Client: One lysine on a helix of my target, L-rhamnose mutarotase from Pseudomonadota, meets aromatic and acidic side chains of my nanobody at once. How do edits there and elsewhere change the design?

The target sequence is: MKRFGFSIEVVNDAALEMYKEMHKQVPQEISGDKGALKKIGLQRMSIYLLPNNTLFMQIEANDDFDPLRDFTYALSLHPVVKEWDDKMHGKDNPLLRRSPNNNTELNWLRLEQVYDWSITEIANVS

The starting nanobody is: QVQLVESGGGLVQAGGSLRLSCAASGSNLGFAIYGWYRQAPGKQRELVAAIFGFGRTAYADSVKGRFTLSRDNAKNTVYLQMNSLKPEDTAVYYCNVFRVRDYWGQGTQVTVSS

Computed backbone of the complex, before any changes:
Amino acid sequence: MKRFGFSIEVVNDAALEMYKEMHKQVPQEISGDKGALKKIGLQRMSIYLLPNNTLFMQIEANDDFDPLRDFTYALSLHPVVKEWDDKMHGKDNPLLRRSPNNNTELNWLRLEQVYDWSITEIANVS
Amino acid sequence: QVQLVESGGGLVQAGGSLRLSCAASGSNLGFAIYGWYRQAPGKQRELVAAIFGFGRTAYADSVKGRFTLSRDNAKNTVYLQMNSLKPEDTAVYYCNVFRVRDYWGQGTQVTVSS
Repeated sequence: MKRFGFSIEVVNDAALEMYKEMHKQVPQEISGDKGALKKIGLQRMSIYLLPNNTLFMQIEANDDFDPLRDFTYALSLHPVVKEWDDKMHGKDNPLLRRSPNNNTELNWLRLEQVYDWSITEIANVS
Repeated sequence: QVQLVESGGGLVQAGGSLRLSCAASGSNLGFAIYGWYRQAPGKQRELVAAIFGFGRTAYADSVKGRFTLSRDNAKNTVYLQMNSLKPEDTAVYYCNVFRVRDYWGQGTQVTVSS
């Protein structure tokens, strides 16, 4: 299992409230049992609000998961997934804004993991 | 298919008021999120106000206390009451409806003179 951390900025307070509201009812084509998140090998996704309208996303995924490859592949799985992504990151009026430090093709800034502890992984020592 | 018709833009002196309207037509507009965006010359379009399915509203800091968004469910129409207008509020204002996908109006010009 792999773990990844990401950050991104929300463009303003109205966009933040829109973002929160949209996540009360995520479409089944994204988060459902046959949805894109499960199909690309995610096991868990948690999104937290930090100060200064910044979001932190932590994911847990299968060992062969690649964020750029697999989040890109997710956009092809259903039109609803692409439309959701366009609302978040599209050219005209996205809710989210790329970090100026982000030099990659991912919209979210990939963060350095500085510590990882798990009761399950410690139980496998020896 | 959703269609949006905006109205109420125009020229107003600083300190004045305008009321924008957006009439929506189409099916499945229940729990739709209505928003007003604006785009000033040379700037990106920004969300300034939103109203959610149960009537809760949210505003950008730049318009809080001056702009009020309300909804008439019987007419599928939202209103943006803009008070204490400033020259920096000058922009094309766009109505937006989000229900699975975005739908946009054609835009209405608001010009605030000194």

Consultant: The structures and outcomes here are all computed expectations, which real binding may not follow. Numbering runs sequentially along each chain, not by an antibody scheme.

Your lysine is Lys87, and it meets the binder's Tyr37, Phe98 and Asp102. Another target helix offers greasy Met18 and Met22 beside acidic Glu17 and Glu21. Each mutant is made from, and compared with, the incumbent, meaning the best design so far.

Client: What does Val100Arg in CDR3 do?

Consultant: Predicted affinity rises sharply. The valine only grazes the target's Val80 and Glu83, whereas the long, positive arginine forms a salt bridge with Glu29. Elsewhere, binder Leu47, Ala58 and Arg101 gain contact with target Ala15, Ala14 and Glu83, respectively. The new charge pair probably drives the gain, and this mutant becomes the incumbent.

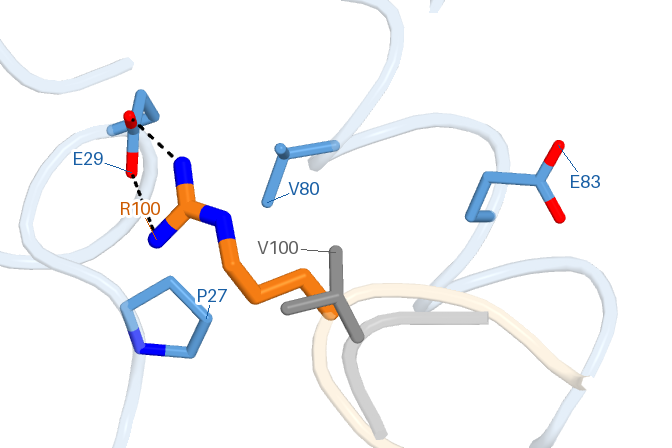
Val100Arg, with the old side chain in gray, the new one in orange, and target Pro27, Glu29, Val80 and Glu83 in blue. Throughout, dashed lines are the polar contacts of just the one model drawn; only those that persist from model to model count as bonds in the text.

Client: How about Phe98Glu, in the same loop?

Consultant: It is predicted to be very damaging. The phenylalanine rests against the target's Met22, Trp84 and Lys87, and with glutamate the binder has no reliable placement. Despite the nearby lysine, a charge seems ill suited to this largely nonpolar patch.

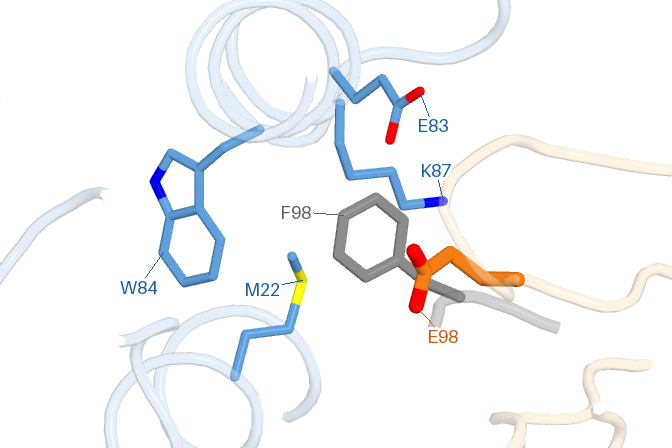
Phe98Glu beside target Met22, Glu83, Trp84 and Lys87.

Client: And Phe98Tyr?

Consultant: That is predicted to be harmless, with no gain, so the incumbent stays. Tyrosine keeps the contacts with target Met22 and Lys87 but not Trp84. Binder Ala58 also leaves target Ala14, and binder Asn96 loses its hydrogen bond to Lys87. The retained aromatic ring apparently does enough.

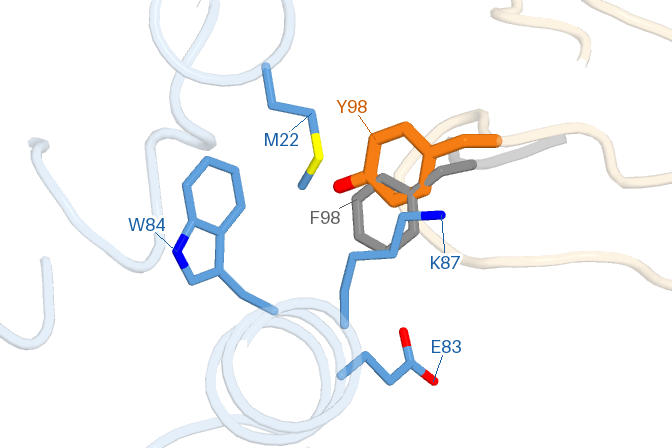
Phe98Tyr with target Met22, Glu83, Trp84 and Lys87.

Client: What happens with Arg101Lys, also in CDR3?

Consultant: The modelled interface deteriorates, so arginine stays. Either side chain lies against the target's Glu83, which leaves no local explanation. Farther off, binder Arg45 loses its backbone hydrogen bond with target Asp92, and binder Ala58 loses touch with target Ala14, perhaps reflecting a shift in how the binder sits.

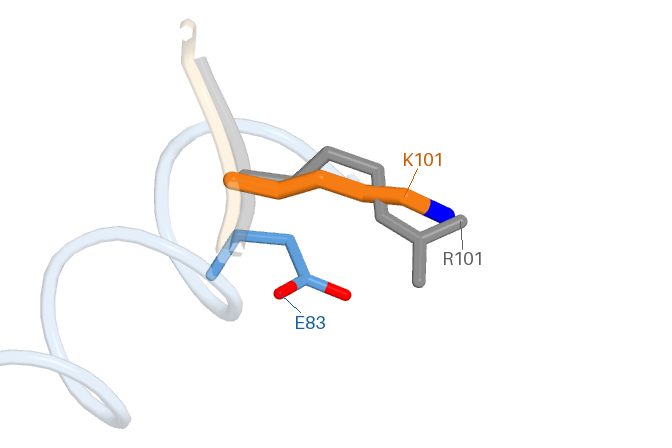
Arg101Lys next to target Glu83.

Client: How does Phe98Ser fare?

Consultant: Predicted affinity falls steeply. In place of the ring's contacts with target Met22, Trp84 and Lys87, there is no dependable bound arrangement. Serine is small and polar, and presumably cannot cover that surface.

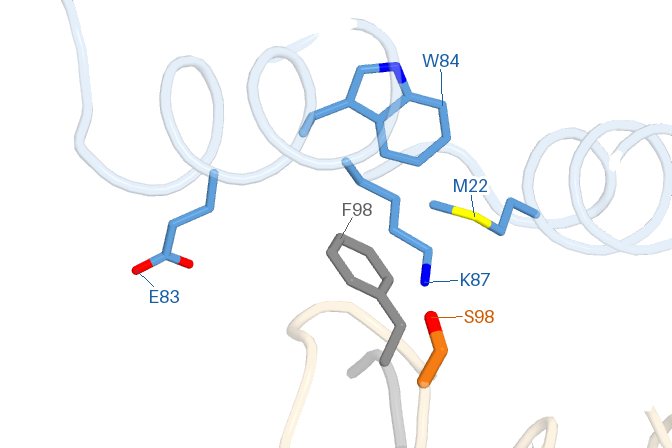
Phe98Ser near target Met22, Glu83, Trp84 and Lys87.

Client: What about Asp102Tyr, farther along CDR3?

Consultant: It is computed to be highly unfavorable. The aspartate lies along the target's Lys87 and forms a salt bridge with it, while the tyrosine mutant cannot be placed with confidence. A bulky ring may not fit where a short polar group meets the lysine.

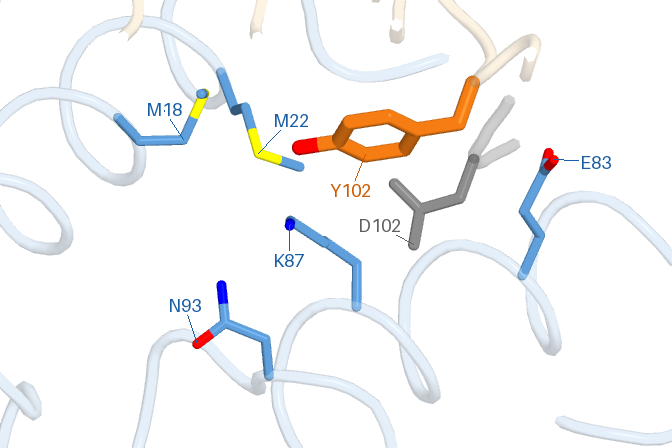
Asp102Tyr among target Met18, Met22, Glu83, Lys87 and Asn93.

Client: And Ala58Ile, in CDR2?

Consultant: This edit is predicted to be very harmful. The alanine's methyl group sits against the target's Ala14 and Glu17, and with isoleucine no convincing complex emerges. The likely reason is too little room for a larger, branched side chain against that helix.

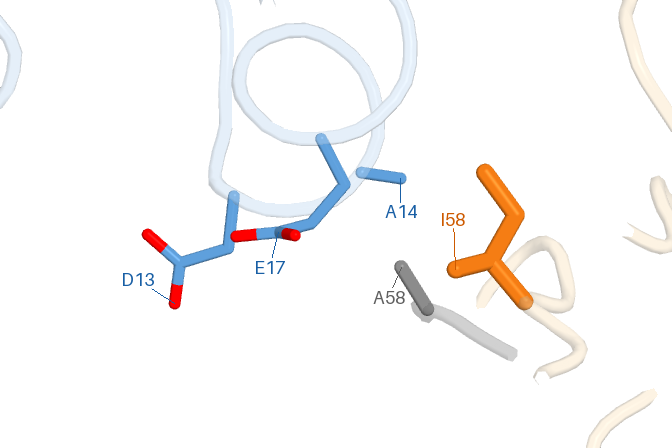
Ala58Ile facing target Asp13, Ala14 and Glu17.

Client: What does Phe98Ile give?

Consultant: A large fall in predicted affinity. The ring that touches target Met22, Trp84 and Lys87 is gone, and the binder's position becomes uncertain. Isoleucine is hydrophobic too, so greasiness alone seems insufficient. The reach and flat face of the ring may matter.

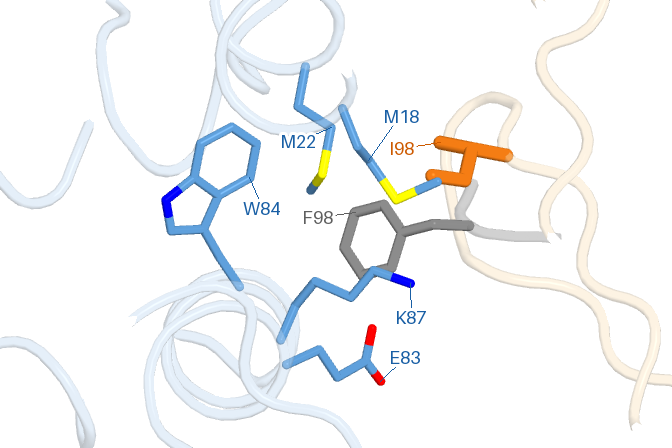
Phe98Ile with target Met18, Met22, Trp84 and Lys87.

Client: And Phe98Pro?

Consultant: It is computed to be unfavorable, and phenylalanine remains. Proline touches the target's Met18 instead of Met22, Trp84 and Lys87, and binder Arg101 loses contact with target Glu83. Lost aromatic packing is a plausible cost, though the contacts don't explain why proline suffers less than serine or isoleucine.

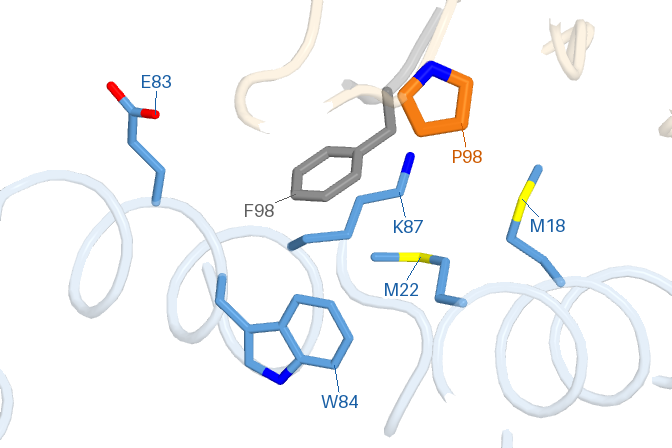
Phe98Pro beside target Met18, Met22, Trp84 and Lys87.

Client: What comes of Ile33Leu, in CDR1?

Consultant: The modelled interface improves. Leucine keeps isoleucine's contacts with the target's Met18 and Glu21 and adds Met22, although binder Leu47 loses touch with Met18. Moving the branch farther from the backbone seems to fit the same nonpolar bulk better against the methionines. This mutant, carrying Arg100 and Leu33, is now the incumbent.

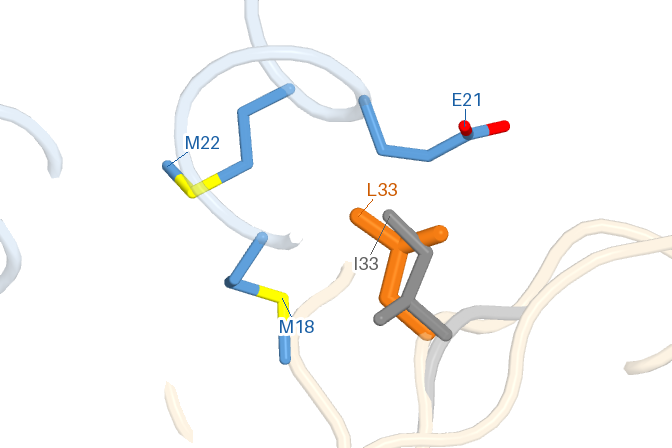
Ile33Leu against target Met18, Glu21 and Met22.

Client: How about Asn96Gln, at the base of CDR3?

Consultant: Predicted affinity falls, so the edit is dropped. Asparagine makes a hydrogen bond to the target's Lys87, whereas glutamine merely brushes Lys87 and Met18. Both carry an amide, but the extra methylene probably moves it out of bonding position.

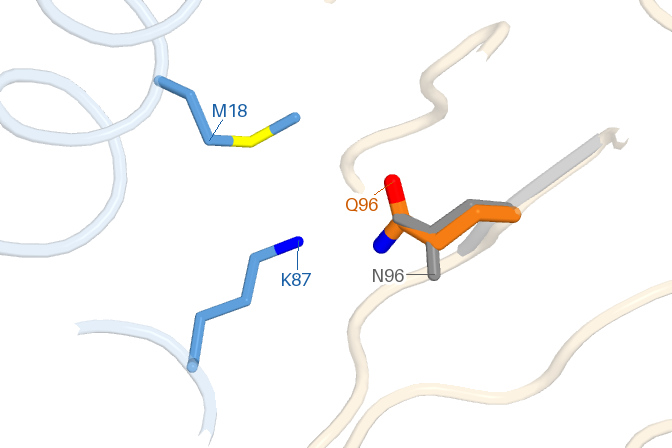
Asn96Gln near target Met18 and Lys87.

Client: What does Asp102Tyr do on this incumbent?

Consultant: Again it is predicted to be severely damaging. Here the aspartate has a hydrogen bond to the target's Asn93 as well as its packing and salt bridge with Lys87. Tyrosine leaves no trustworthy binding geometry, in keeping with a polar niche that has little room for a ring.

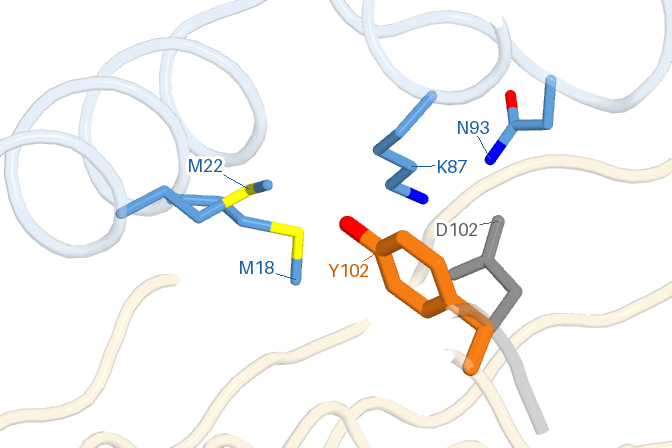
Asp102Tyr with target Met18, Met22, Lys87 and Asn93.

Client: And Phe52Ile, in CDR2?

Consultant: It is predicted to be tolerated, without displacing the incumbent. Phenylalanine lies across the target's Glu17, Met18 and Glu21. Isoleucine keeps only the glutamates, but binder Leu47 regains contact with Met18, which may compensate. A ring does not appear essential here.

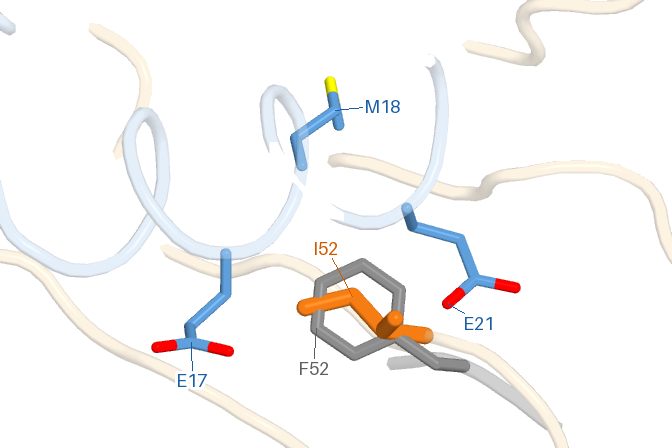
Phe52Ile facing target Glu17, Met18 and Glu21.

Client: How does Phe98Trp fare?

Consultant: It is predicted to be advantageous. In the incumbent, phenylalanine touches the target's Met22 and Lys87, and tryptophan keeps those while reaching Glu83 and Trp84. Its broader ring system probably covers the patch more fully, which fits tyrosine being tolerated and the nonaromatic replacements losing ground. Trp98 joins Arg100 and Leu33 in the new incumbent.

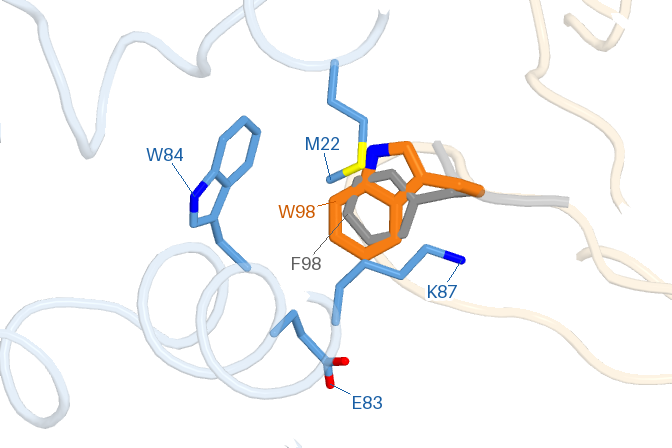
Phe98Trp among target Met22, Glu83, Trp84 and Lys87.

Client: What about Arg101Lys in this setting?

Consultant: Predicted affinity is essentially unchanged, and the incumbent keeps arginine. Both positive side chains rest against the target's Glu83. The earlier penalty for this edit may depend on the surrounding design, but lysine offers no gain in either setting.

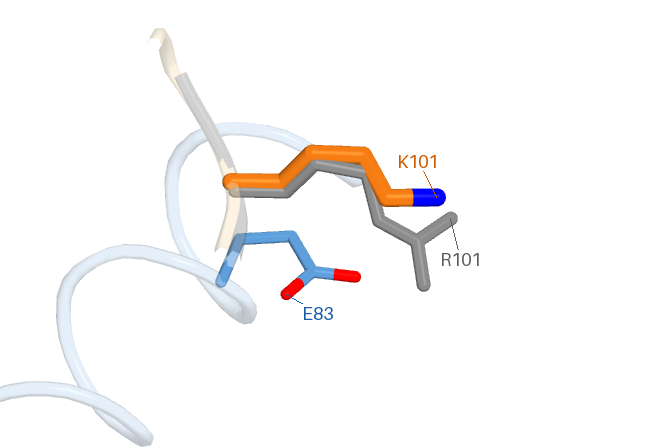
Arg101Lys alongside target Glu83.

Client: What happens with Phe52Tyr?

Consultant: The modelled interface deteriorates badly. Tyrosine still touches the target's Glu17 and Glu21 and adds a hydrogen bond to Glu17, but binder Arg56 loses its salt bridge to that glutamate. The ring also loses target Met18 as binder Leu47 picks it up. Since isoleucine makes that same exchange without penalty, the likelier cause is the hydroxyl competing with Arg56 for Glu17.

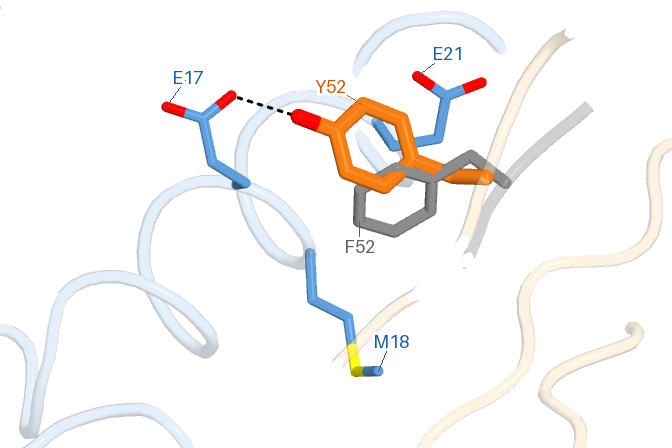
Phe52Tyr beside target Glu17, Met18 and Glu21.

Client: And Arg100Gly?

Consultant: That is predicted to be harmful, so arginine is kept. The salt bridge with the target's Glu29 disappears, and glycine makes only glancing contact with Glu83. Together with the valine result, this suggests that the position benefits from a positive charge with long reach.

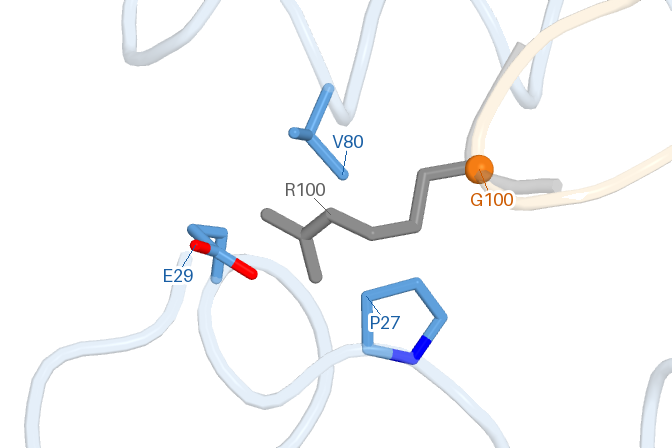
Arg100Gly near target Pro27, Glu29 and Val80.

Client: How about Asp102Asn?

Consultant: It is computed to be about neutral, and the incumbent stands. Aspartate's packing and salt bridge with target Lys87, and its hydrogen bond to Asn93, give way to a hydrogen bond with Lys87. The charge therefore seems dispensable, and tyrosine's trouble here more probably comes from its size.

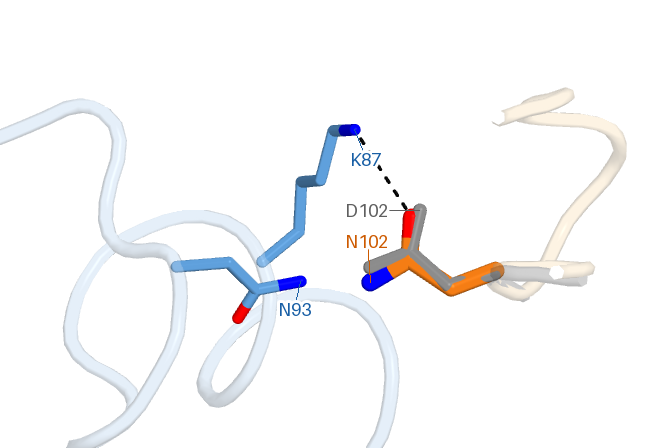
Asp102Asn with target Lys87 and Asn93.

Client: Which design is best overall?

Consultant: The one combining Ile33Leu, Phe98Trp and Val100Arg. It is computed to be far more favorable than the starting nanobody, and its interface is modelled with confidence.

Its sequence is: QVQLVESGGGLVQAGGSLRLSCAASGSNLGFALYGWYRQAPGKQRELVAAIFGFGRTAYADSVKGRFTLSRDNAKNTVYLQMNSLKPEDTAVYYCNVWRRRDYWGQGTQVTVSS

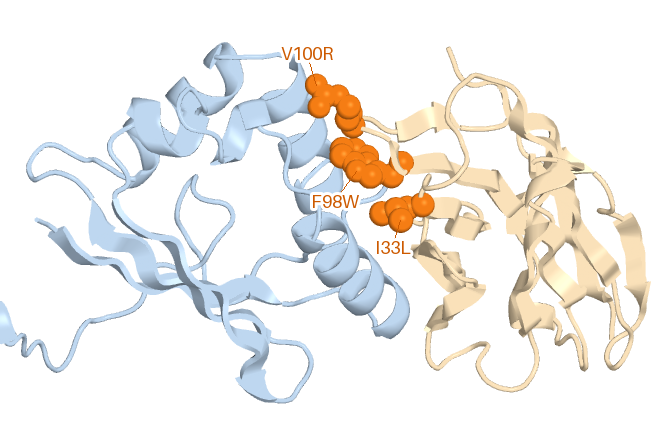
The whole final complex, with the target in pale blue, the binder in pale orange, and the side chains changed by Ile33Leu, Phe98Trp and Val100Arg as orange spheres.

Client: So what does this target want from a binder?

Consultant: The predictions favor a long, positive side chain at binder position 100 to reach target Glu29, and a broad aromatic at 98, preferably tryptophan, against target Met22, Glu83, Trp84 and Lys87. At 33 they favor leucine beside the target's Met18 and Met22. Around Lys87 they prefer short polar partners: asparagine at 96, and aspartate or asparagine at 102. Position 52 suits a nonpolar residue, phenylalanine or isoleucine, that leaves binder Arg56 paired with target Glu17 and Glu21. Arginine is the safer choice at 101.

The binder's framework also takes part, with Tyr37 meeting target Lys87 and Asn93, and Leu47 meeting target Asn12, Ala14 and Ala15, though no mutant tests those positions.

In the binder, the predictions argue against a nonaromatic residue at 98, added bulk at 58 or 102, a longer amide at 96, a hydroxyl on the ring at 52, and a short, uncharged residue at 100.